Scientist: Which surface of the target does the binder cover? The target is an agglutinin domain-containing protein from a hybrid pear, and the binder is a 63-residue minibinder.

Target: MATTLSSPFKWKSNNKRYLRLHGGEIRNQDGILEFTREDSSLIFTKEISQNYSECVNQIEWFHKHSEANCYLKVEQKEEGWLIVATAHTPNDDKDDENCTLFTPEKPDIVKPNTFRIRHAQNNLYLRPQKLEQYGLDAALCAVSSKPDDTGEVDVFTITGS

Starting binder: NNEELVLDMIEALVVRNEIIRLQRELKKTTDPKERERIEKKLEEAQRYYRKLMRKIAERRRQQ

Folding the sequences together gives this model.
């Protein structure tokens, strides 16, 4: 049995921008996430169940919007895979493109609060990416099959509020 | 502090996964220099994991 606790977190890109819903909470019905200069927090996380013998090294991120939790998932766009907070139920099927599981890993094992994150279905690393057709300078997208060791654009810092 | 507990739990989970990966890599590695490199990383990760688990236990007692 697992308990999911909601807490505000700051999810920062390597250039110190903060992840938030595009256009603010009231207006944003499309669930698009963007890194901006405005200091902001998202309410997310899920405690991974330990009721079974296997450890699942995957987490579900959700955002509370009005009366419902909206889990993160990928949505296919012309330029790649956009991360959106629009899934109303969790989906742990790693063969399903609507999977809401993400796999964190450490770019430096002892450096606290820093992670690379892959979508569990497509195994692509998340990073900020410009989507010109949507007017977004830094949308959260699943892009690369390999870590960016040089630019570290796929390294995030996730801390409490 | 709930957010700090959640972050420590996520951190510990990811570090544990890396420990498992390093243990598997060590079993497949025969070159003495590479074995020493992997063992050093594994020791560092295990030490950090124990530190994280102590922090998690302490936070849970205070709840």
């Amino acid at each position: 049995m697992a308990t999911t606790l909601s807490s505000p977190f700051k999810w920062k890109s390597n250039n110190k921008r903060y992840l938030r819903l595009h256009g603010g909470e009231i207006r944003n019905q499309d669930g698009i996430l963007e890194f901006t200069r405005e200091d902001s927090s998202l309410i997310f996380t899920k405690e991974i169940s330990q009721n079974y013998s296997e450890c699942v090294n995957q987490i579900e991120w959700f955002h509370k919007h009005s009366e419902a939790n909206c889990y993160l998932k990928v949505e296919q766009k012309e330029e790649g895979w956009l991360i959106v907070a629009t899934a109303h139920t969790p989906n742990d099927d790693k063969d399903d493109e609507n999977c809401t599981l993400f796999t964190p890993e450490k770019p430096d094992i002892v450096k606290p609060n820093t992670f690379r994150i892959r979508h569990a279905q497509n195994n692509l690393y998340l990073r900020p990416q410009k989507l010109e057709q949507y007017g977004l300078d830094a949308a959260l997208c699943a892009v690369s099959s390999k870590p960016d060791d040089t630019g570290e654009v796929d390294v995030f810092t996730i801390t409490g509020s | 502090n709930n957010e700090e507990l959640v972050l420590d739990m996520i951190e510990a989970l990811v570090v544990r996964n890396e420990i498992i990966r390093l243990q598997r890599e060590l079993k497949k590695t025969t070159d003495p220099k590479e074995r020493e490199r992997i063992e050093k990383k594994l020791e560092e990760a295990q030490r950090y994991y124990r530190k994280l688990m102590r922090k998690i236990a302490e936070r849970r007692r205070q709840q």

Colleague: It covers strands and loops, with the binder's first helix lying across them and its second reaching the target's Ile109 and Val110. Structures and outcomes here are computed, not measured: each substitution's effect is inferred from a predicted interface.

Scientist: Good or bad for predicted binding: the binder substitutions Val15→Tyr and Arg60→Lys?

Colleague: Bad. Val15, on the first helix, touches target Ile109. Tyrosine adds a hydrogen bond to that residue's backbone and reaches target Lys106, but binder Glu11 loses its packing against that lysine, perhaps crowded by the ring. Position 60 makes no lasting contact either way.

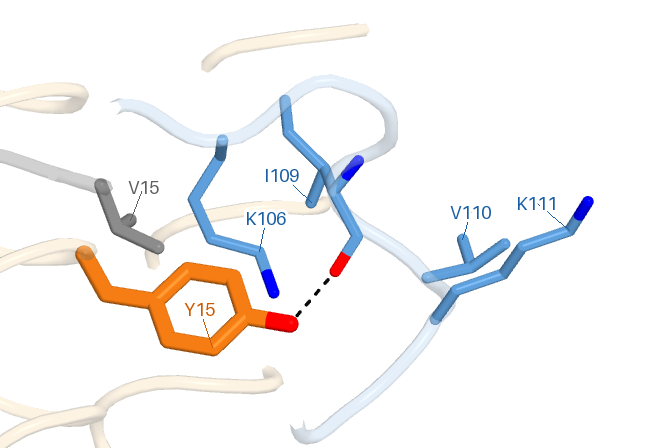
Val15→Tyr near target Lys106 and Ile109, with the old side chain gray, the new one orange and target residues blue. Only one of the repeated predictions is pictured each time, with dashes for its possible hydrogen bonds; the text counts only contacts that most of the models share.

Scientist: With Glu11→Tyr and Val14→Asp, does predicted binding retain, exceed or fall short of the starting level?

Colleague: It falls far short, and the binder cannot be placed reliably. Glu11 has a salt bridge to target Lys106, which tyrosine cannot form. Val14 rests against target Pro104 and Phe115, where burying a charge is probably costly. Either could be responsible.

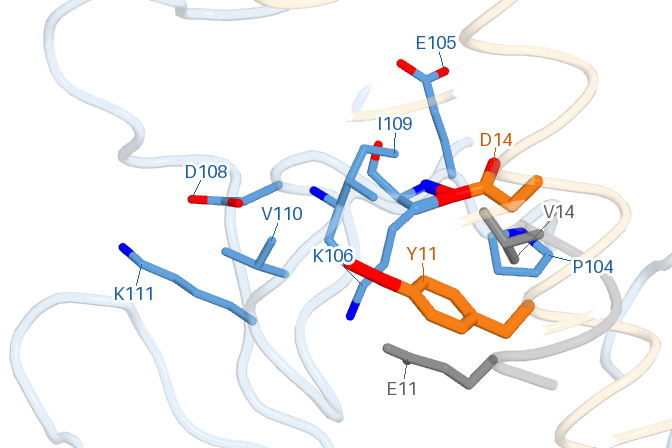
Glu11→Tyr and Val14→Asp near target Pro104, Glu105 and Lys106.

Scientist: Should Val6→Asp and Asn17→Ala go into affinity maturation?

Colleague: Yes, they are predicted to boost binding, making this the best design so far. Val6 leans on target Phe9, whereas aspartate touches target Leu5 and hydrogen-bonds to Ser7, suggesting that this edge welcomes a polar group. Further along the helix, alanine exchanges target Asn57 for the nonpolar Ile59. Both carry forward, sharing the credit.

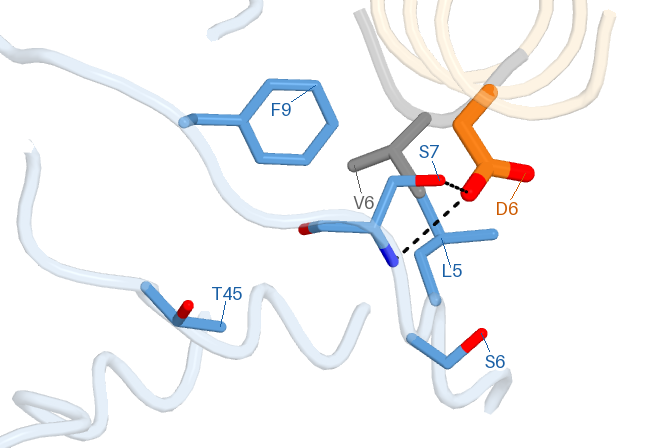
Val6→Asp near target Leu5, Ser7 and Phe9.

Scientist: Do Glu11→Leu and Glu44→Ala favor binding or disfavor it?

Colleague: They strongly disfavor it in the prediction, leaving no dependable placement. Leucine cannot reproduce Glu11's salt bridge or its hydrogen bond to the backbone of target Asn113. On the second helix, alanine offers less to target Ile109 and Val110. Both designs lacking an acid at 11 fare poorly, though each has another substitution.

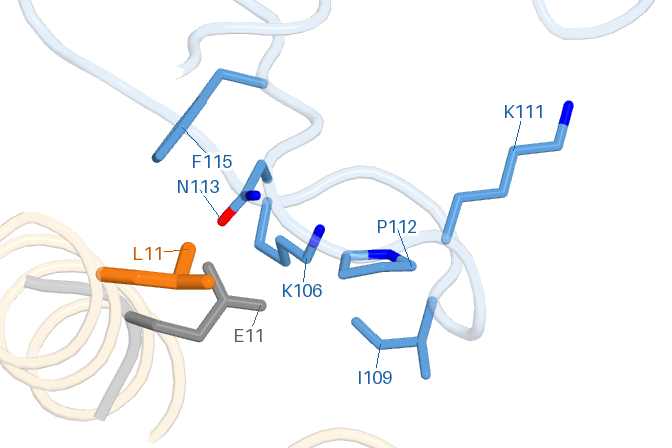
Glu11→Leu near target Lys106, Pro112 and Asn113.

Scientist: Do Ile10→Thr, Ile20→Val and Lys41→Asp make this a better binder?

Colleague: Yes, as modelled, and all three join the best design so far. Ile10 sits among nonpolar target residues, including Phe9, Trp61 and Phe115. Threonine keeps Trp61 and hydrogen-bonds to target Lys46, plausibly suiting a site of mixed character. Val20 settles against target Val56, which isoleucine only grazes. Position 41 has no lasting contact before or after.

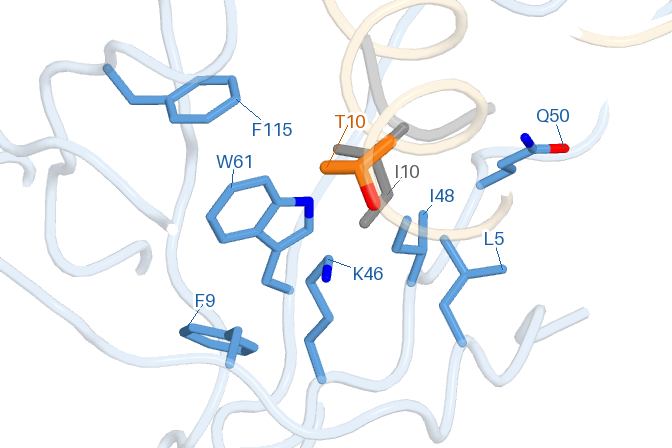
Ile10→Thr near target Phe9, Lys46, Trp61 and Phe115.

Scientist: Are Glu44→Asp and Ala45→Val good or bad for binding?

Colleague: Very bad, by prediction. The shorter Asp44 loses target Val110 and only brushes Ile109. Val45 still touches Ile109, but binder Val15 and Glu18 no longer do. Binder Asp6 gains a salt bridge to target Lys46, yet the fit around the Ile109 loop seems disturbed, perhaps by valine's bulk.

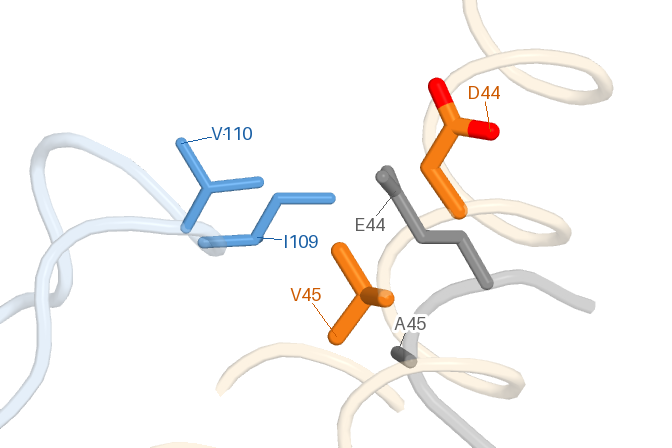
Glu44→Asp and Ala45→Val near target Ile109 and Val110.

Scientist: With Glu11→Asp and Glu18→Leu, does predicted binding match, exceed or fall short of the best design so far?

Colleague: It exceeds it, so both are kept. Aspartate preserves the salt bridge to target Lys106 and the hydrogen bond to Asn113, and now nestles against Asn113 too. Leucine replaces a charged side chain beside target Ile109, probably a better hydrophobic match. Binder Thr10 also gains contact with target Phe115. Neither substitution's share is isolated.

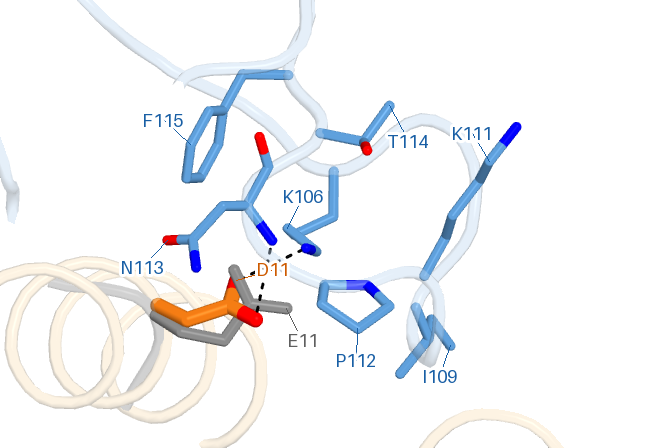
Glu11→Asp near target Lys106, Pro112 and Asn113.

Scientist: Do Leu7→Tyr and Tyr48→Leu belong in affinity maturation?

Colleague: No, they are expected to undermine binding severely. Tyr7 gives up leucine's contacts with target Asn113 and Ile158 and hydrogen-bonds to the backbone of Pro8 and Gly160, while binder Glu3 loses its bonds to target Ser161. On the second helix, Leu48 loses target Ile109 and Val110, apparently lacking the ring's reach.

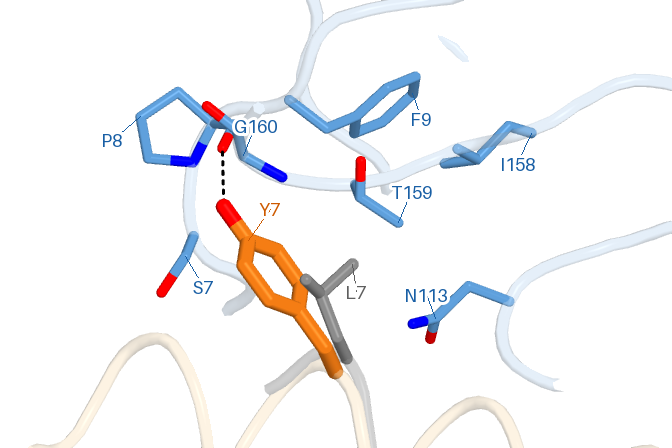
Leu7→Tyr near target Pro8, Ile158 and Gly160.

Scientist: Are Glu3→Tyr and Leu7→Gln predicted to favor binding or disfavor it?

Colleague: They disfavor it. Tyr3 reaches target Leu42 but forfeits the hydrogen bonds to Ser161. Gln7 bonds to the backbone of target Ile158 instead of packing against Ile158 and Thr159. That polar bond may be poor compensation for leucine's nonpolar surface.

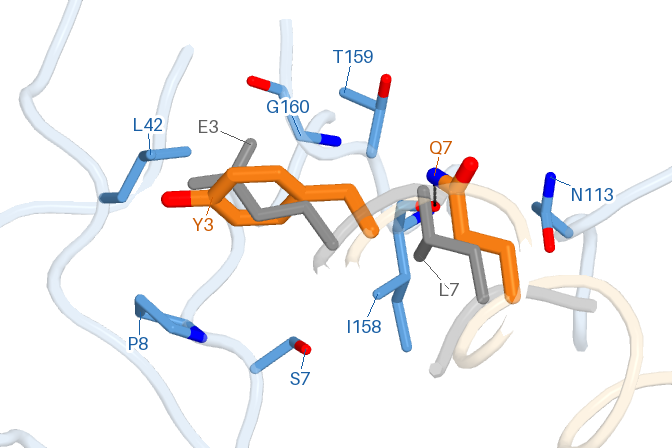
Glu3→Tyr and Leu7→Gln near target Leu42, Ile158 and Thr159.

Scientist: Would Leu13→Thr, Ala17→Lys and Tyr48→Arg make a better binder?

Colleague: No, a far worse one in the prediction, with no trustworthy arrangement of the complex. The original residues all meet hydrophobic target side chains: Leu13 meets Ile48, Ala17 meets Ile59, and Tyr48 meets Ile109 and Val110. Polar or charged replacements probably suit these poorly, though the blame cannot be divided.

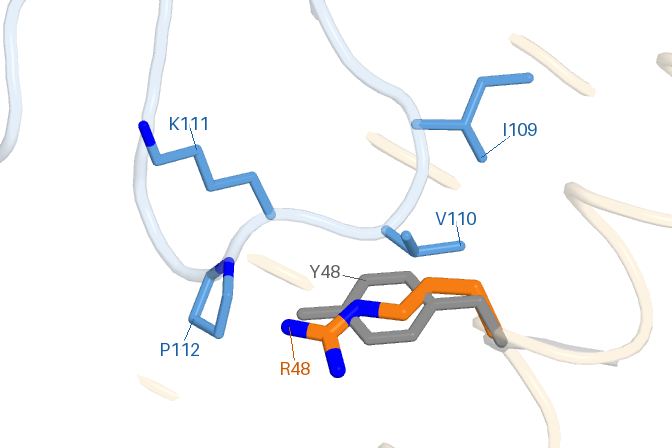
Tyr48→Arg, laid onto the earlier design's pose, near target Ile109 and Val110.

Scientist: Good or bad for predicted binding: Glu3→Ile and Arg24→Asn?

Colleague: Neither, so the best design so far stands. Ile3 keeps target Ser7 and Gly160 but cannot hydrogen-bond to Ser161. Asn24 loses arginine's bond to the backbone of target Cys55 and just skims Asn57. These bonds, at opposite ends of the first helix, look dispensable.

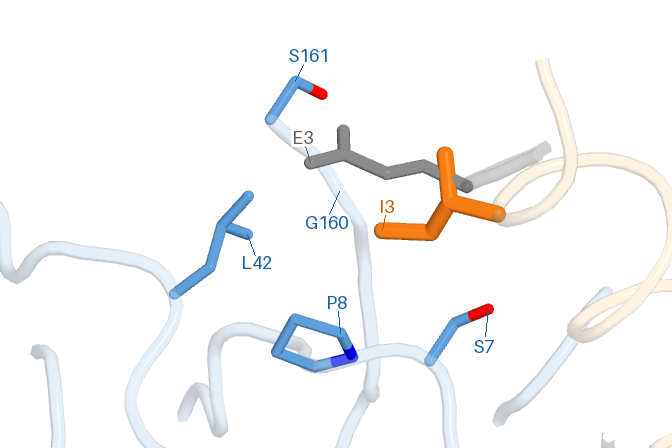
Glu3→Ile near target Ser7, Gly160 and Ser161.

Scientist: Does Glu3→Ile with Arg50→Ala retain, exceed or fall short of the predicted binding of the best design so far?

Colleague: It roughly retains it. Ile3 now touches only target Ser7, and position 50 has no persistent contact either way. Since Glu3's bonds again seem expendable, the earlier setback with Tyr3 and Gln7 may owe more to glutamine or the ring's bulk.

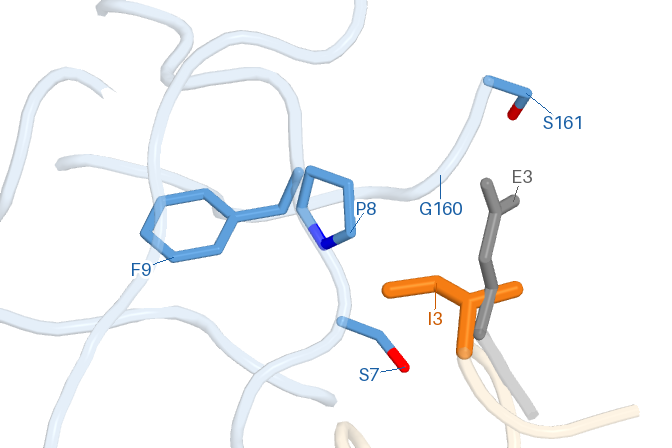
Glu3→Ile near target Ser7, Pro8 and Gly160.

Scientist: Should Leu7→Gln, Leu13→Thr and Arg16→His go into affinity maturation?

Colleague: No, predicted binding drops sharply. Gln7 hydrogen-bonds to target Asn113 but loses Ile158. Thr13 moves from target Ile48 to Ile59, and His16 loses arginine's faint contact with target Gln50 and Tyr52. Giving up the two leucines' hydrophobic packing is the likeliest cost.

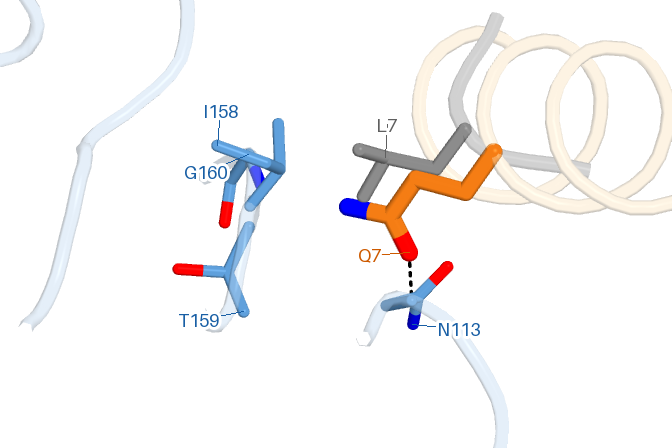
Leu7→Gln near target Asn113, Ile158 and Thr159.

Scientist: Do Lys27→Arg and Arg50→Ala favor binding or disfavor it?

Colleague: Neither, the prediction suggests. These positions, one on each helix, have no sustained contact with the target before or after.

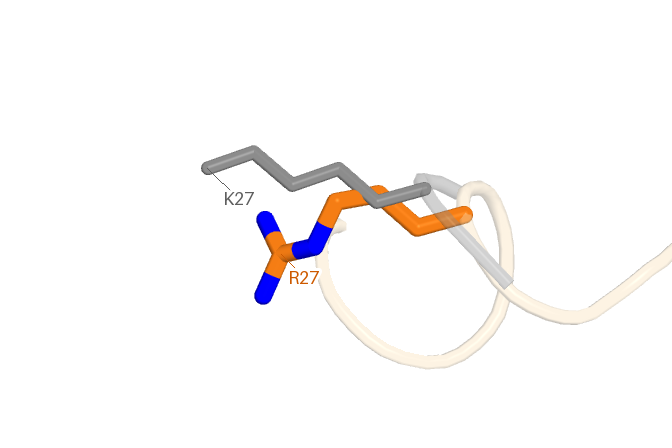
Lys27→Arg, with no target residue close enough to be drawn.

Scientist: Do Leu18→Met and Glu44→Ile make it a better binder?

Colleague: No, it is predicted to be about the same. Methionine keeps target Ile109 and adds Lys106, while isoleucine keeps Ile109 but loses Val110. Position 44 apparently needs no charge, and enough side chain to meet Ile109 may suffice.

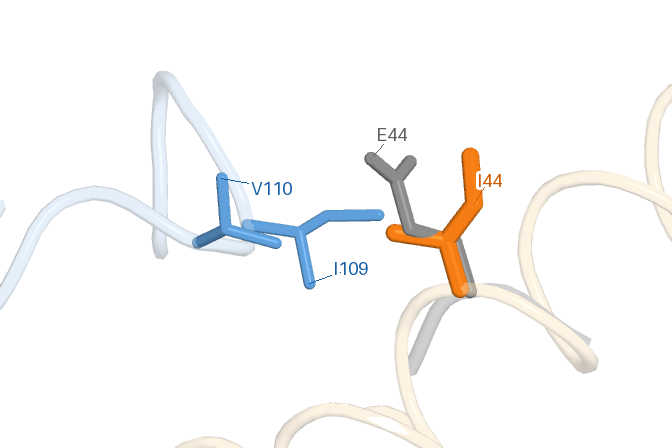
Glu44→Ile near target Ile109 and Val110.

Scientist: Are Leu13→Met and Arg16→Lys good or bad for binding?

Colleague: Neither, as computed. Methionine preserves the hydrophobic contact with target Ile48 that the Thr13 designs lack, and also reaches target Thr3. Lys16 loses only a marginal contact.

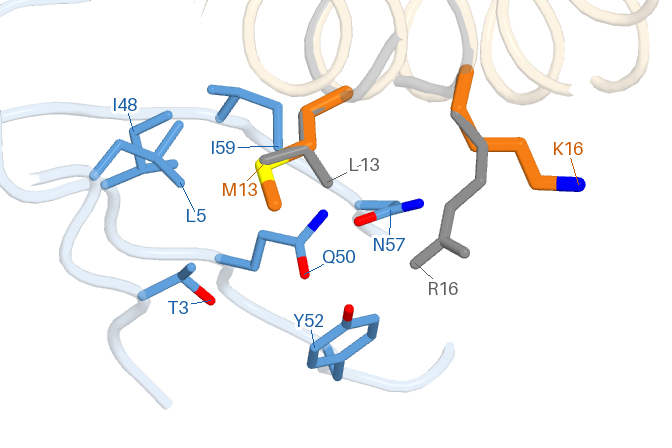
Leu13→Met and Arg16→Lys near target Thr3, Ile48, Gln50 and Tyr52.

Scientist: With Arg16→Asn and Arg24→Tyr, does predicted binding hold, rise or fall?

Colleague: It holds about level. Asn16 grazes target Gln50, and Tyr24 loses the bond to target Cys55 without a replacement. Neither arginine seems essential.

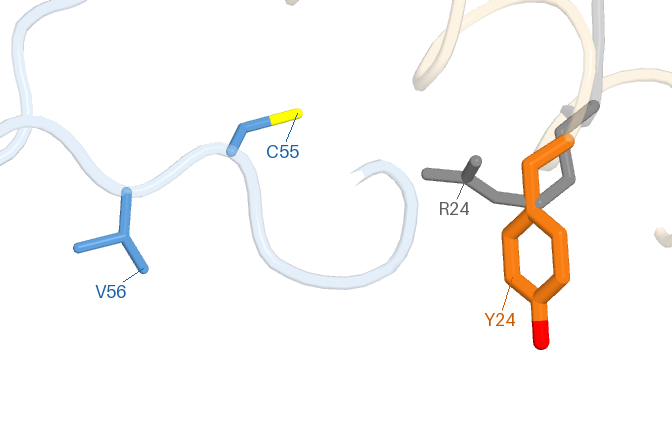
Arg24→Tyr near target Cys55 and Val56.

Scientist: Which design is best overall?

Colleague: The one combining Val6→Asp, Ile10→Thr, Glu11→Asp, Asn17→Ala, Glu18→Leu, Ile20→Val and Lys41→Asp. Its interface is confidently modelled, and its predicted binding is far better than the starting binder's.

Final binder: NNEELDLDMTDALVVRALIVRLQRELKKTTDPKERERIEKDLEEAQRYYRKLMRKIAERRRQQ

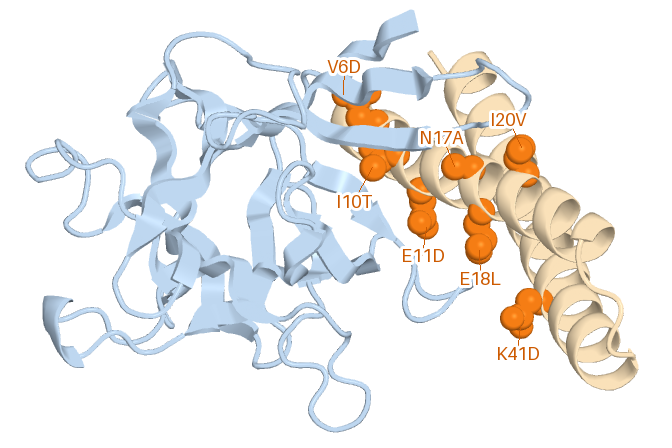
The whole final complex, with the target pale blue, the binder pale orange and side chains that differ from the start as orange spheres.

Scientist: What does this target want from a binder?

Colleague: The predictions favor a first helix that mixes short polar side chains with nonpolar ones, though substitutions come in groups and individual roles are inferred. Binder Asp6 bonds to target Ser7, Thr10 to target Lys46, and an acid at 11 to target Lys106 and Asn113.

For packing, they favor binder Leu7 against target Ile158, leucine or methionine at 13 against target Ile48, Val14 against target Phe115, and a small Ala17 against target Ile59. Target Ile109 suits leucine or methionine at 18, joined by the second helix's Tyr48 and glutamate or isoleucine at 44.

Binder positions 3, 16, 24, 27 and 50 tolerate some change. The predictions argue against removing the acid at 11, putting polar or charged residues at 7, 13, 14 or 17, enlarging 15 or 45, shortening 44, and losing the ring at 48.